The target is a Rieske domain-containing protein from an unclassified Caldivirga, and the sequence shown may be just one domain of it. The site combines largely hydrophobic strand residues with loops toward the end of the chain.

Target sequence: MWIAILSSREVKRGRPYRVQRMGEDMVFWRDGDGKIMALRNYCPHRQALLSQGKVVNGLIQCPYHGFEFDGAGNVVHVPAMGRSQKPPSYLKAKSYTLYEQYGIVWMWYGPGQPEAPPKFFDDLKEGIL

The binder is a 120-residue nanobody, numbered sequentially along the chain rather than by an antibody scheme.

Starting design: QVQLQESGGGLVQAGGSLRLSCAASGSTFGINAMGWYRQAPGKEREFVAGIFTFDITAYADSVKGRFTISRDNDTVYLQMNSLKPEDTAVYYCAADEWSSSKGRIAQSYWGQGTQVTVSS

The two are predicted to dock like this:
Amino acid sequence: MWIAILSSREVKRGRPYRVQRMGEDMVFWRDGDGKIMALRNYCPHRQALLSQGKVVNGLIQCPYHGFEFDGAGNVVHVPAMGRSQKPPSYLKAKSYTLYEQYGIVWMWYGPGQPEAPPKFFDDLKEGIL
Amino acid sequence: QVQLQESGGGLVQAGGSLRLSCAASGSTFGINAMGWYRQAPGKEREFVAGIFTFDITAYADSVKGRFTISRDNDTVYLQMNSLKPEDTAVYYCAADEWSSSKGRIAQSYWGQGTQVTVSS
Repeated sequence: MWIAILSSREVKRGRPYRVQRMGEDMVFWRDGDGKIMALRNYCPHRQALLSQGKVVNGLIQCPYHGFEFDGAGNVVHVPAMGRSQKPPSYLKAKSYTLYEQYGIVWMWYGPGQPEAPPKFFDDLKEGIL
Repeated sequence: QVQLQESGGGLVQAGGSLRLSCAASGSTFGINAMGWYRQAPGKEREFVAGIFTFDITAYADSVKGRFTISRDNDTVYLQMNSLKPEDTAVYYCAADEWSSSKGRIAQSYWGQGTQVTVSS
């Protein structure tokens, strides 16, 4: 199901934003294009809080060893490794399915995948255009 | 079956205030979100304000700073301050009920509308 999780204005460009809702500890940020991203707020390497890190080139950087994650939870860069080396593929952070519209960030909560974007107050958005 | 009962409309002079109320009843799965739309004669119905989970609110740009949406259980309120003649419309309460079905959109319900008239 889709749940309104944040107001869009709560997540600023260039810094992480921690949210504890729905029994989840999460970190939100915006990528280089301003797209909303979220991960569970634990670095899979050593359980550091990702919300205490930085946003670097649209990625979230863990504060402990500087592991950089994309919005899907993949490690993209590890500062101690050269750029020609592949990051460990088994280090993946839990990600969330998000949708942003009308100044609201929506999060998919529960099993399965969404069949459609969130609708609210159905018929006026589509039936009266 | 969700039923919505609106109140608080009327005639007011420009610069005045009104408070709309809407009570929802008959929900089986609980009310996910509540909100207000309005429709002026000859115009399309437009979103005014909504209140969602965690009391997250959204407003149309035309009312931001003047209108405040709030919710107490299954009753939603719209406090309308600094009213303008352009705010004249029929105001409709809307509510989305939680769906028990996996992947289904919440079902929407609508009130009959209440007239708000702002005179010069």

Every structure and every effect on binding described here is computed, not measured. Each variant is built from the working design, the best so far, and compared with it. At the outset, the binder's CDR2 lies against target Ile3 through Ser7, Ile104 and Trp106, while residues from all three CDRs and the framework surround target Phe121.

The first variant changes Thr53 to Phe in CDR2. The threonine touches target Ile3 and hydrogen-bonds to the backbone of target Ala4. Per the model, this edit probably lowers affinity sharply. No reliable pose emerges, so the new contacts are unknown. A phenyl ring has no hydroxyl to offer the backbone and may also be too bulky here.

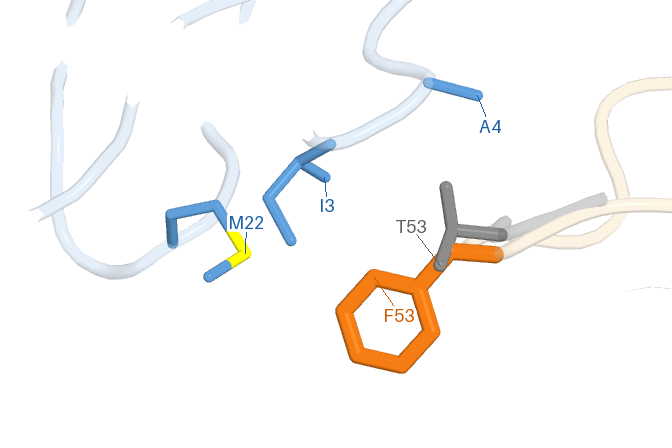
Binder Thr53 to Phe near target Ile3, Ala4 and Met22, with the old side chain gray, the new one orange and target residues blue. Only one of the repeated predictions is pictured each time, with dashes for its possible hydrogen bonds; the text counts only contacts that most of the models share.

The neighboring edit is Phe52 to Asn. The phenylalanine sits among target Ala4, Ile104, Trp106, Phe120 and Phe121. This variant is predicted to be a far weaker binder than the working design, and its placement on the target is uncertain. A small polar amide probably cannot fill the hydrophobic space that the ring occupies.

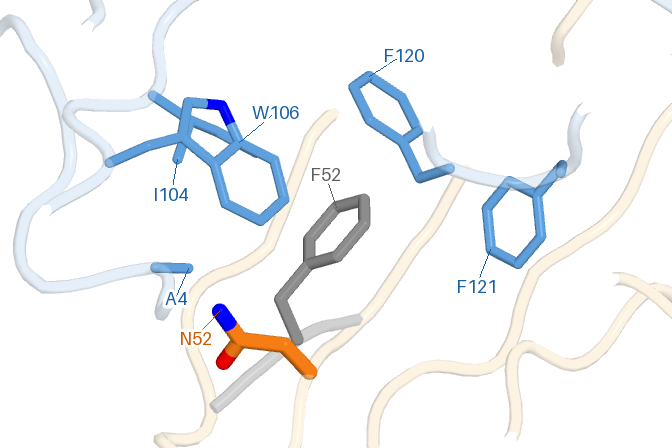
Phe52 to Asn, laid onto the earlier design's pose, with target Ala4, Ile104, Trp106, Phe120 and Phe121.

Phe52 to Tyr adds a hydroxyl to the ring in that same cluster. The edit leaves the nanobody a weaker binder in the prediction. Tyrosine keeps the other contacts but loses target Phe121. The hydroxyl may be awkward to accommodate in such nonpolar surroundings, displacing the ring.

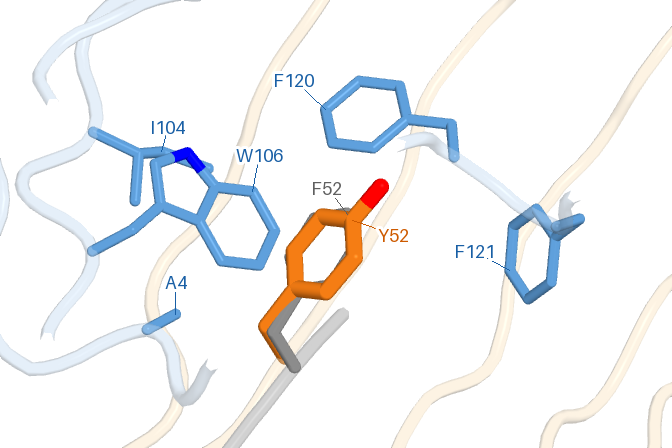
Phe52 to Tyr among target Ala4, Ile104, Trp106, Phe120 and Phe121.

Another variant combines Phe54 to Leu in CDR2 with Ala94 to Asn in CDR3. Phe54 rests on target Ile5, Arg21 and Met22, and Ala94 on target Phe121. Together the edits probably cut affinity heavily, according to the model, which finds no convincing arrangement for the complex. Leucine gives up a flat aromatic face, and asparagine puts a larger, polar group beside Phe121. Either could be responsible.

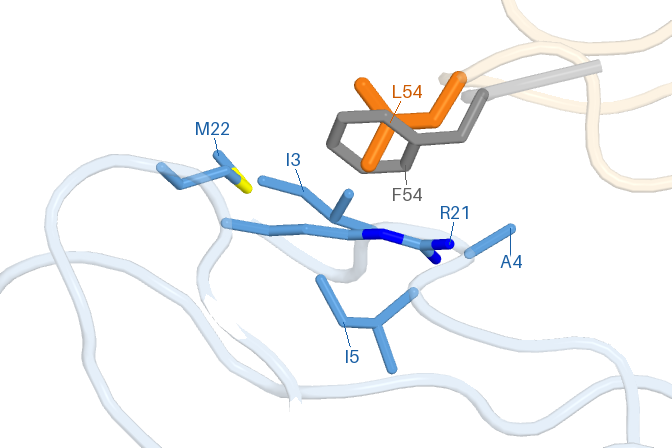
Phe54 to Leu near target Ile3, Ala4, Ile5, Arg21 and Met22.

Ile56 to Asn alters a CDR2 residue that spans target Ala4, Ile5, Leu6, Ser7 and Ile104. The variant is computed to bind much more weakly than the working design. Its pose is too uncertain to read, but an amide of similar size is likely a poor substitute for a branched hydrocarbon on this mostly nonpolar stretch.

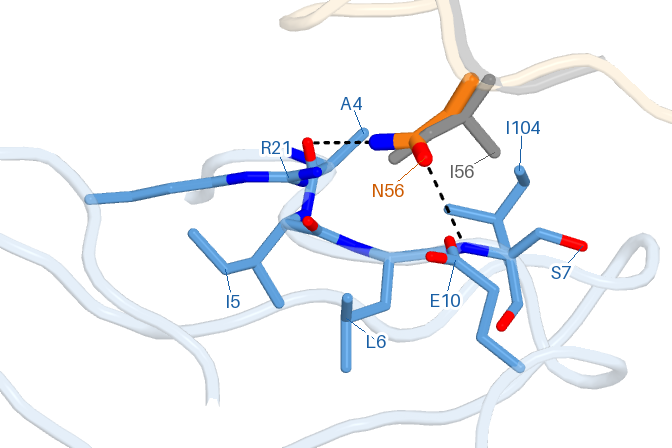
Ile56 to Asn beside target Ala4 through Ser7, Glu10, Arg21 and Ile104.

Farther along CDR2, Ala58 to Leu enlarges a side chain that touches only target Ile104. The edit leaves the nanobody a stronger predicted binder, and this variant becomes the working design. The pose shifts, with Leu58 meeting target Tyr102 instead of Ile104 and binder Trp110 losing target Leu124. The longer side chain probably covers hydrophobic surface that alanine cannot reach, though the shift may also contribute.

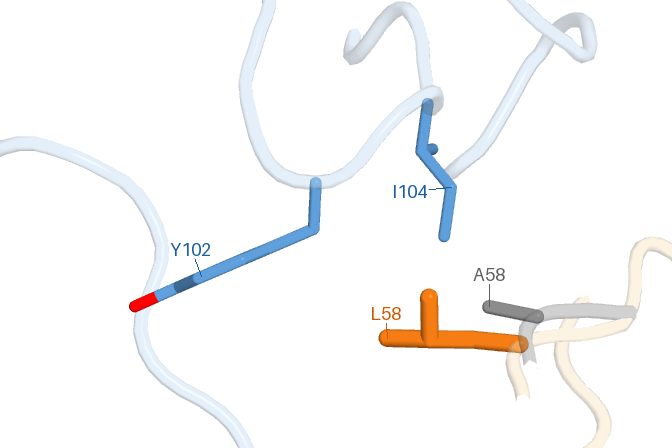
Ala58 to Leu with target Tyr102 and Ile104.

In CDR3, Gly103 to Asp adds a charge at a position with no consistent target contact. Per the model, the edit probably does not alter affinity appreciably. Aspartate finds no lasting partner either, which likely explains the indifference. The working design keeps glycine.

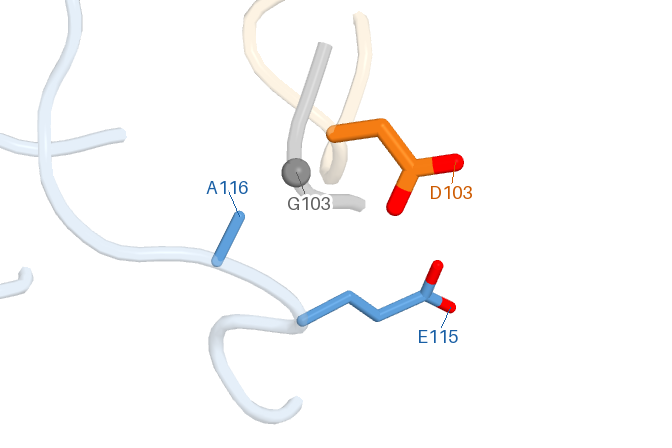
Gly103 to Asp, shown with target Glu115 and Ala116.

Asn32 to Ile changes a CDR1 residue that only grazes target Phe120. In predicted binding, this variant is about level with the working design. Isoleucine brushes target Met1 instead, and binder Trp110 picks up target Asp123. Trading one glancing contact for another seems to count for little, and the edit is not kept.

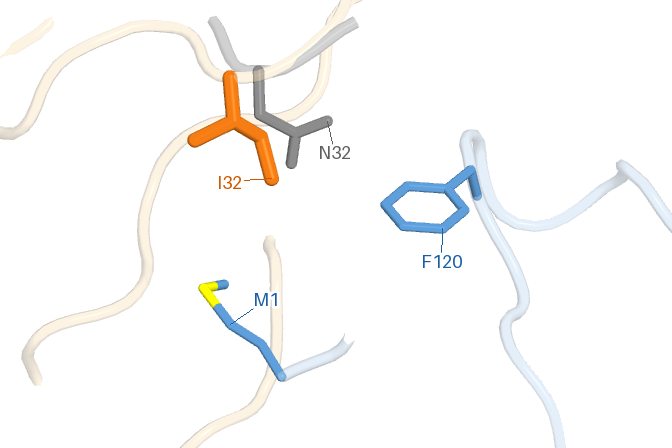
Asn32 to Ile near target Met1 and Phe120.

Phe52 to Tyr returns, now with Leu58 present and the phenylalanine still among target Ala4, Ile104, Trp106, Phe120 and Phe121. This time the edit leaves the nanobody a far weaker binder in the model. Tyrosine again loses Phe121 while holding the rest, which supports the idea that the hydroxyl fits poorly. The contacts do not explain why the penalty is larger here.

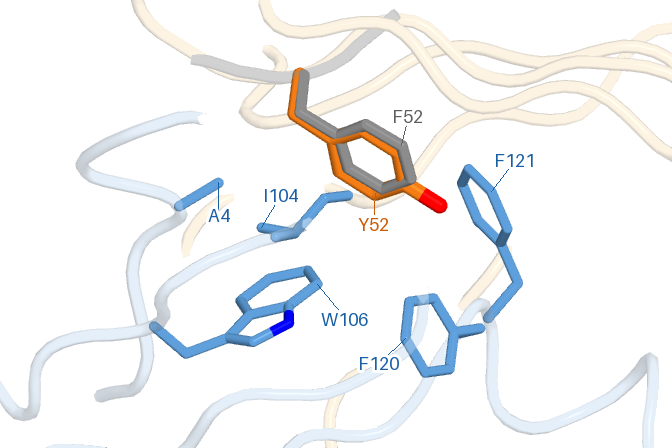
Phe52 to Tyr in the Leu58 design, with target Ala4, Ile104, Trp106, Phe120 and Phe121.

Gly50 to Ser in CDR2 comes paired with Ile105 to Val in CDR3. Neither original residue holds a regular contact with the target. The model suggests that the pair leaves affinity about where it was. Ser50 reaches target Phe121, Val105 skims target Lys119, and binder Tyr37 picks up target Leu124. These added contacts bring no evident net benefit, and neither edit is carried forward.

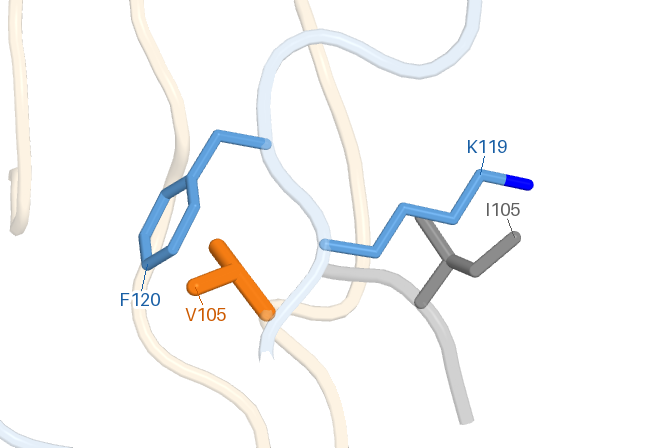
Ile105 to Val near target Lys119 and Phe120, with the old binder laid onto the new pose.

The next variant joins Asn32 to Met with Thr53 to Ile. Asn32 lightly touches target Phe120, while Thr53 contacts target Ile3 and bonds to the Ala4 backbone. The variant is expected to be a much weaker binder than the working design. Met32 lies against target Met1 and Phe120, and Ile53 keeps Ile3 but lacks the hydrogen bond. Among other gains and losses, binder Ile56 leaves target Ile104 and binder Ala94 leaves target Phe121. The missing bond is a plausible cause, although the two edits cannot be separated.

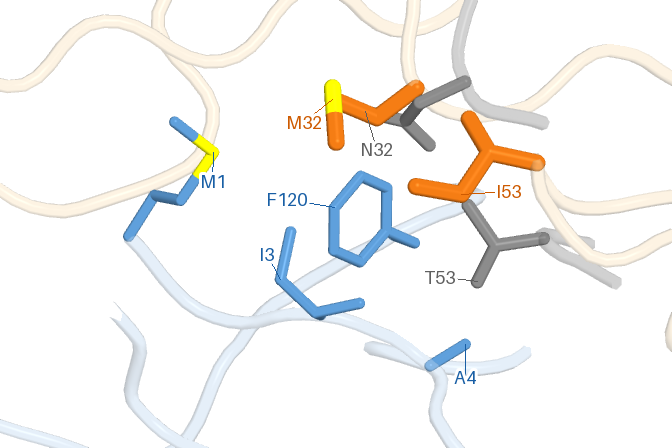
Thr53 to Ile and Asn32 to Met with target Met1, Ile3, Ala4 and Phe120.

Leu58 to Ile is made together with Lys102 to Arg in the binder's CDR3. Leu58 rests on target Tyr102, while the lysine has no stable contact. The pair leaves the nanobody a stronger binder by prediction, and both edits enter the working design. Ile58 keeps Tyr102 and adds target Ile104 and Phe120, while binder Thr53 loses target Ile3. Arg102 remains unengaged. Isoleucine's branch near the backbone may suit this hydrophobic patch better, but neither edit is tested alone.

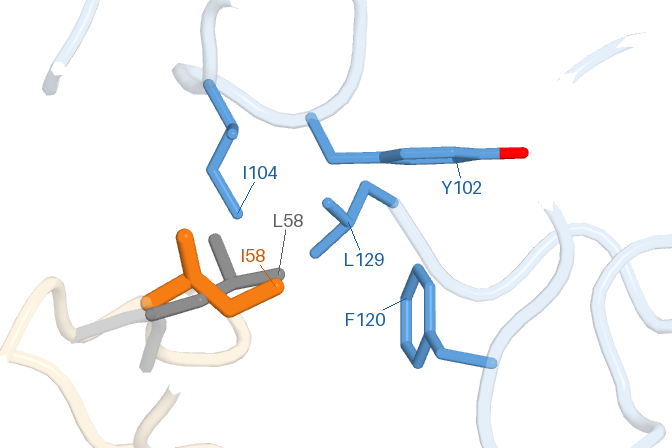
Leu58 to Ile with target Tyr102, Ile104, Phe120 and Leu129.

Phe52 to Asp is combined with Tyr59 to Phe, both in CDR2. Phe52 now contacts target Ile104, Trp106, Phe120 and Phe121, and Tyr59 just reaches target Leu129. Per the model, these edits probably reduce affinity severely, and no dependable pose is found. Burying a charge in that hydrophobic cluster would be costly and fits the earlier results at position 52, though Phe59 may share the responsibility.

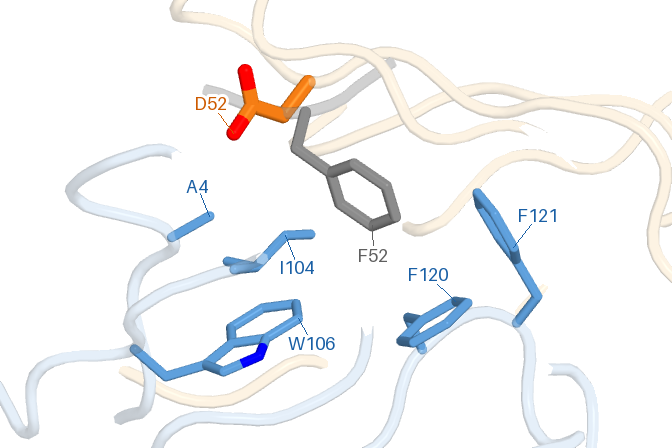
Phe52 to Asp, laid onto the earlier design's pose, with target Ala4, Ile104, Trp106, Phe120 and Phe121.

Phe54 to Tyr comes with Asp96 to Lys in CDR3. Phe54 lies on target Ile5, Arg21 and Met22, while Asp96 touches target Phe120 and Phe121 and hydrogen-bonds to the Phe121 backbone. This variant is modelled as a weaker binder than the working design. Tyr54 loses Ile5 but gains a hydrogen bond to the Met22 backbone. Lys96 loses its bond and only brushes Phe120. Binder Ala33 and Trp110 also leave Phe121, while binder Arg102 reaches target Pro111. The looser hold on Phe121 may outweigh the gains, but the cost cannot be assigned to one edit.

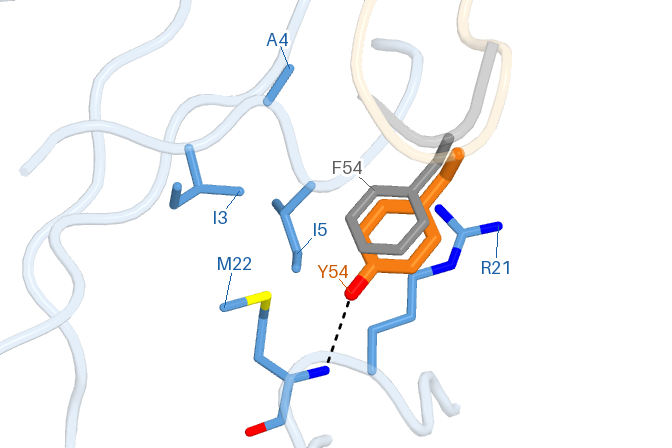
Phe54 to Tyr near target Ile3, Ala4, Ile5, Arg21 and Met22.

Asp96 to Phe, on its own, replaces the aspartate that contacts target Phe120 and bonds to the Phe121 backbone. The edit leaves the nanobody a weaker binder in the calculation. The pose shifts, and Phe96 lands on target Leu124. Binder Ala33, Tyr37 and Ala94 all lose Phe121, although binder Ile58 gains it, and binder Trp98 and Ser100 reach target Trp106 and Met1, respectively. Like lysine, phenylalanine is larger than aspartate and cannot accept a hydrogen bond through its side chain, which probably unsettles the packing around Phe121.

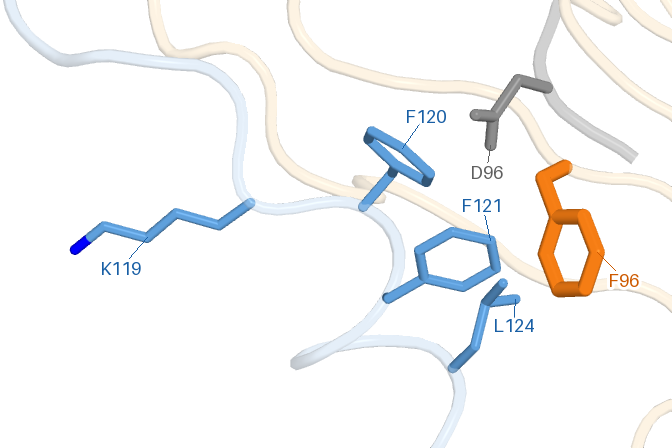
Asp96 to Phe with target Lys119, Phe120, Phe121 and Leu124.

Thr53 to Val swaps a hydroxyl for a methyl with little change in shape. The threonine's remaining contact is its hydrogen bond to the backbone of target Ala4. The model indicates that this edit probably lowers affinity greatly. Valine only grazes Ala4 and makes no such bond. Binder Asp96 loses target Phe120 and binder Trp110 loses target Phe121, while binder Phe52 gains Ala4 and binder Ile58 gains target Leu129. Since bulk hardly changes, the likeliest explanation is the missing hydroxyl, which phenylalanine and isoleucine also lack.

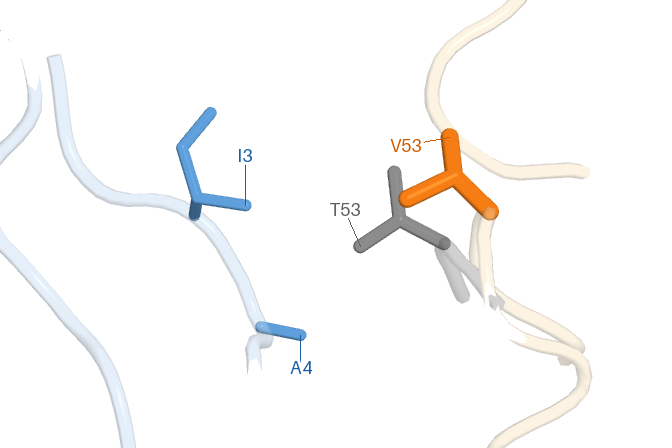
Thr53 to Val beside target Ile3 and Ala4.

The best design overall carries Ala58 to Ile, reached by way of leucine, and Lys102 to Arg. It is predicted to bind more strongly than the starting design, with moderate confidence in the modelled interface.

Final design: QVQLQESGGGLVQAGGSLRLSCAASGSTFGINAMGWYRQAPGKEREFVAGIFTFDITIYADSVKGRFTISRDNDTVYLQMNSLKPEDTAVYYCAADEWSSSRGRIAQSYWGQGTQVTVSS

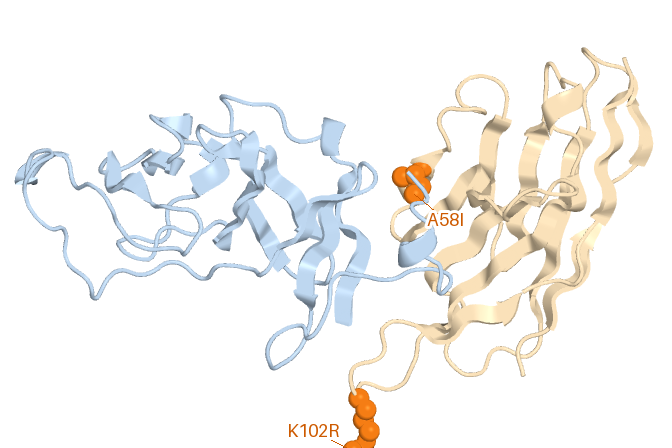
The whole final complex, with the target pale blue, the binder pale orange and the side chains that differ from the start as orange spheres.

For this target, the predictions favor hydrophobic packing held in register by hydrogen bonds to the target backbone. Binder position 52 does best with phenylalanine against target Ile104, Trp106, Phe120 and Phe121. Position 56 suits isoleucine along target Ala4 through Ser7, and position 58 favors a branched aliphatic side chain long enough to reach target Tyr102. Thr53 appears to need its hydroxyl for the Ala4 backbone, and Asp96 is preferred beside the Phe121 backbone. Phe54 is worth keeping on target Ile5, Arg21 and Met22, although it is only ever edited alongside another residue.

In the final model, binder Ala33, Tyr37, Ala94, Ser108 and Trp110 also surround target Phe121, and framework Phe47 covers target Phe120, Ile128 and Leu129. The edits with little predicted effect fall at binder positions 32, 50, 103 and 105, which start with little or no contact. The predictions argue against polar or charged groups at 52, a polar group at 56, and hydrophobic replacements at 53 or 96 that give up a hydrogen bond to the target backbone.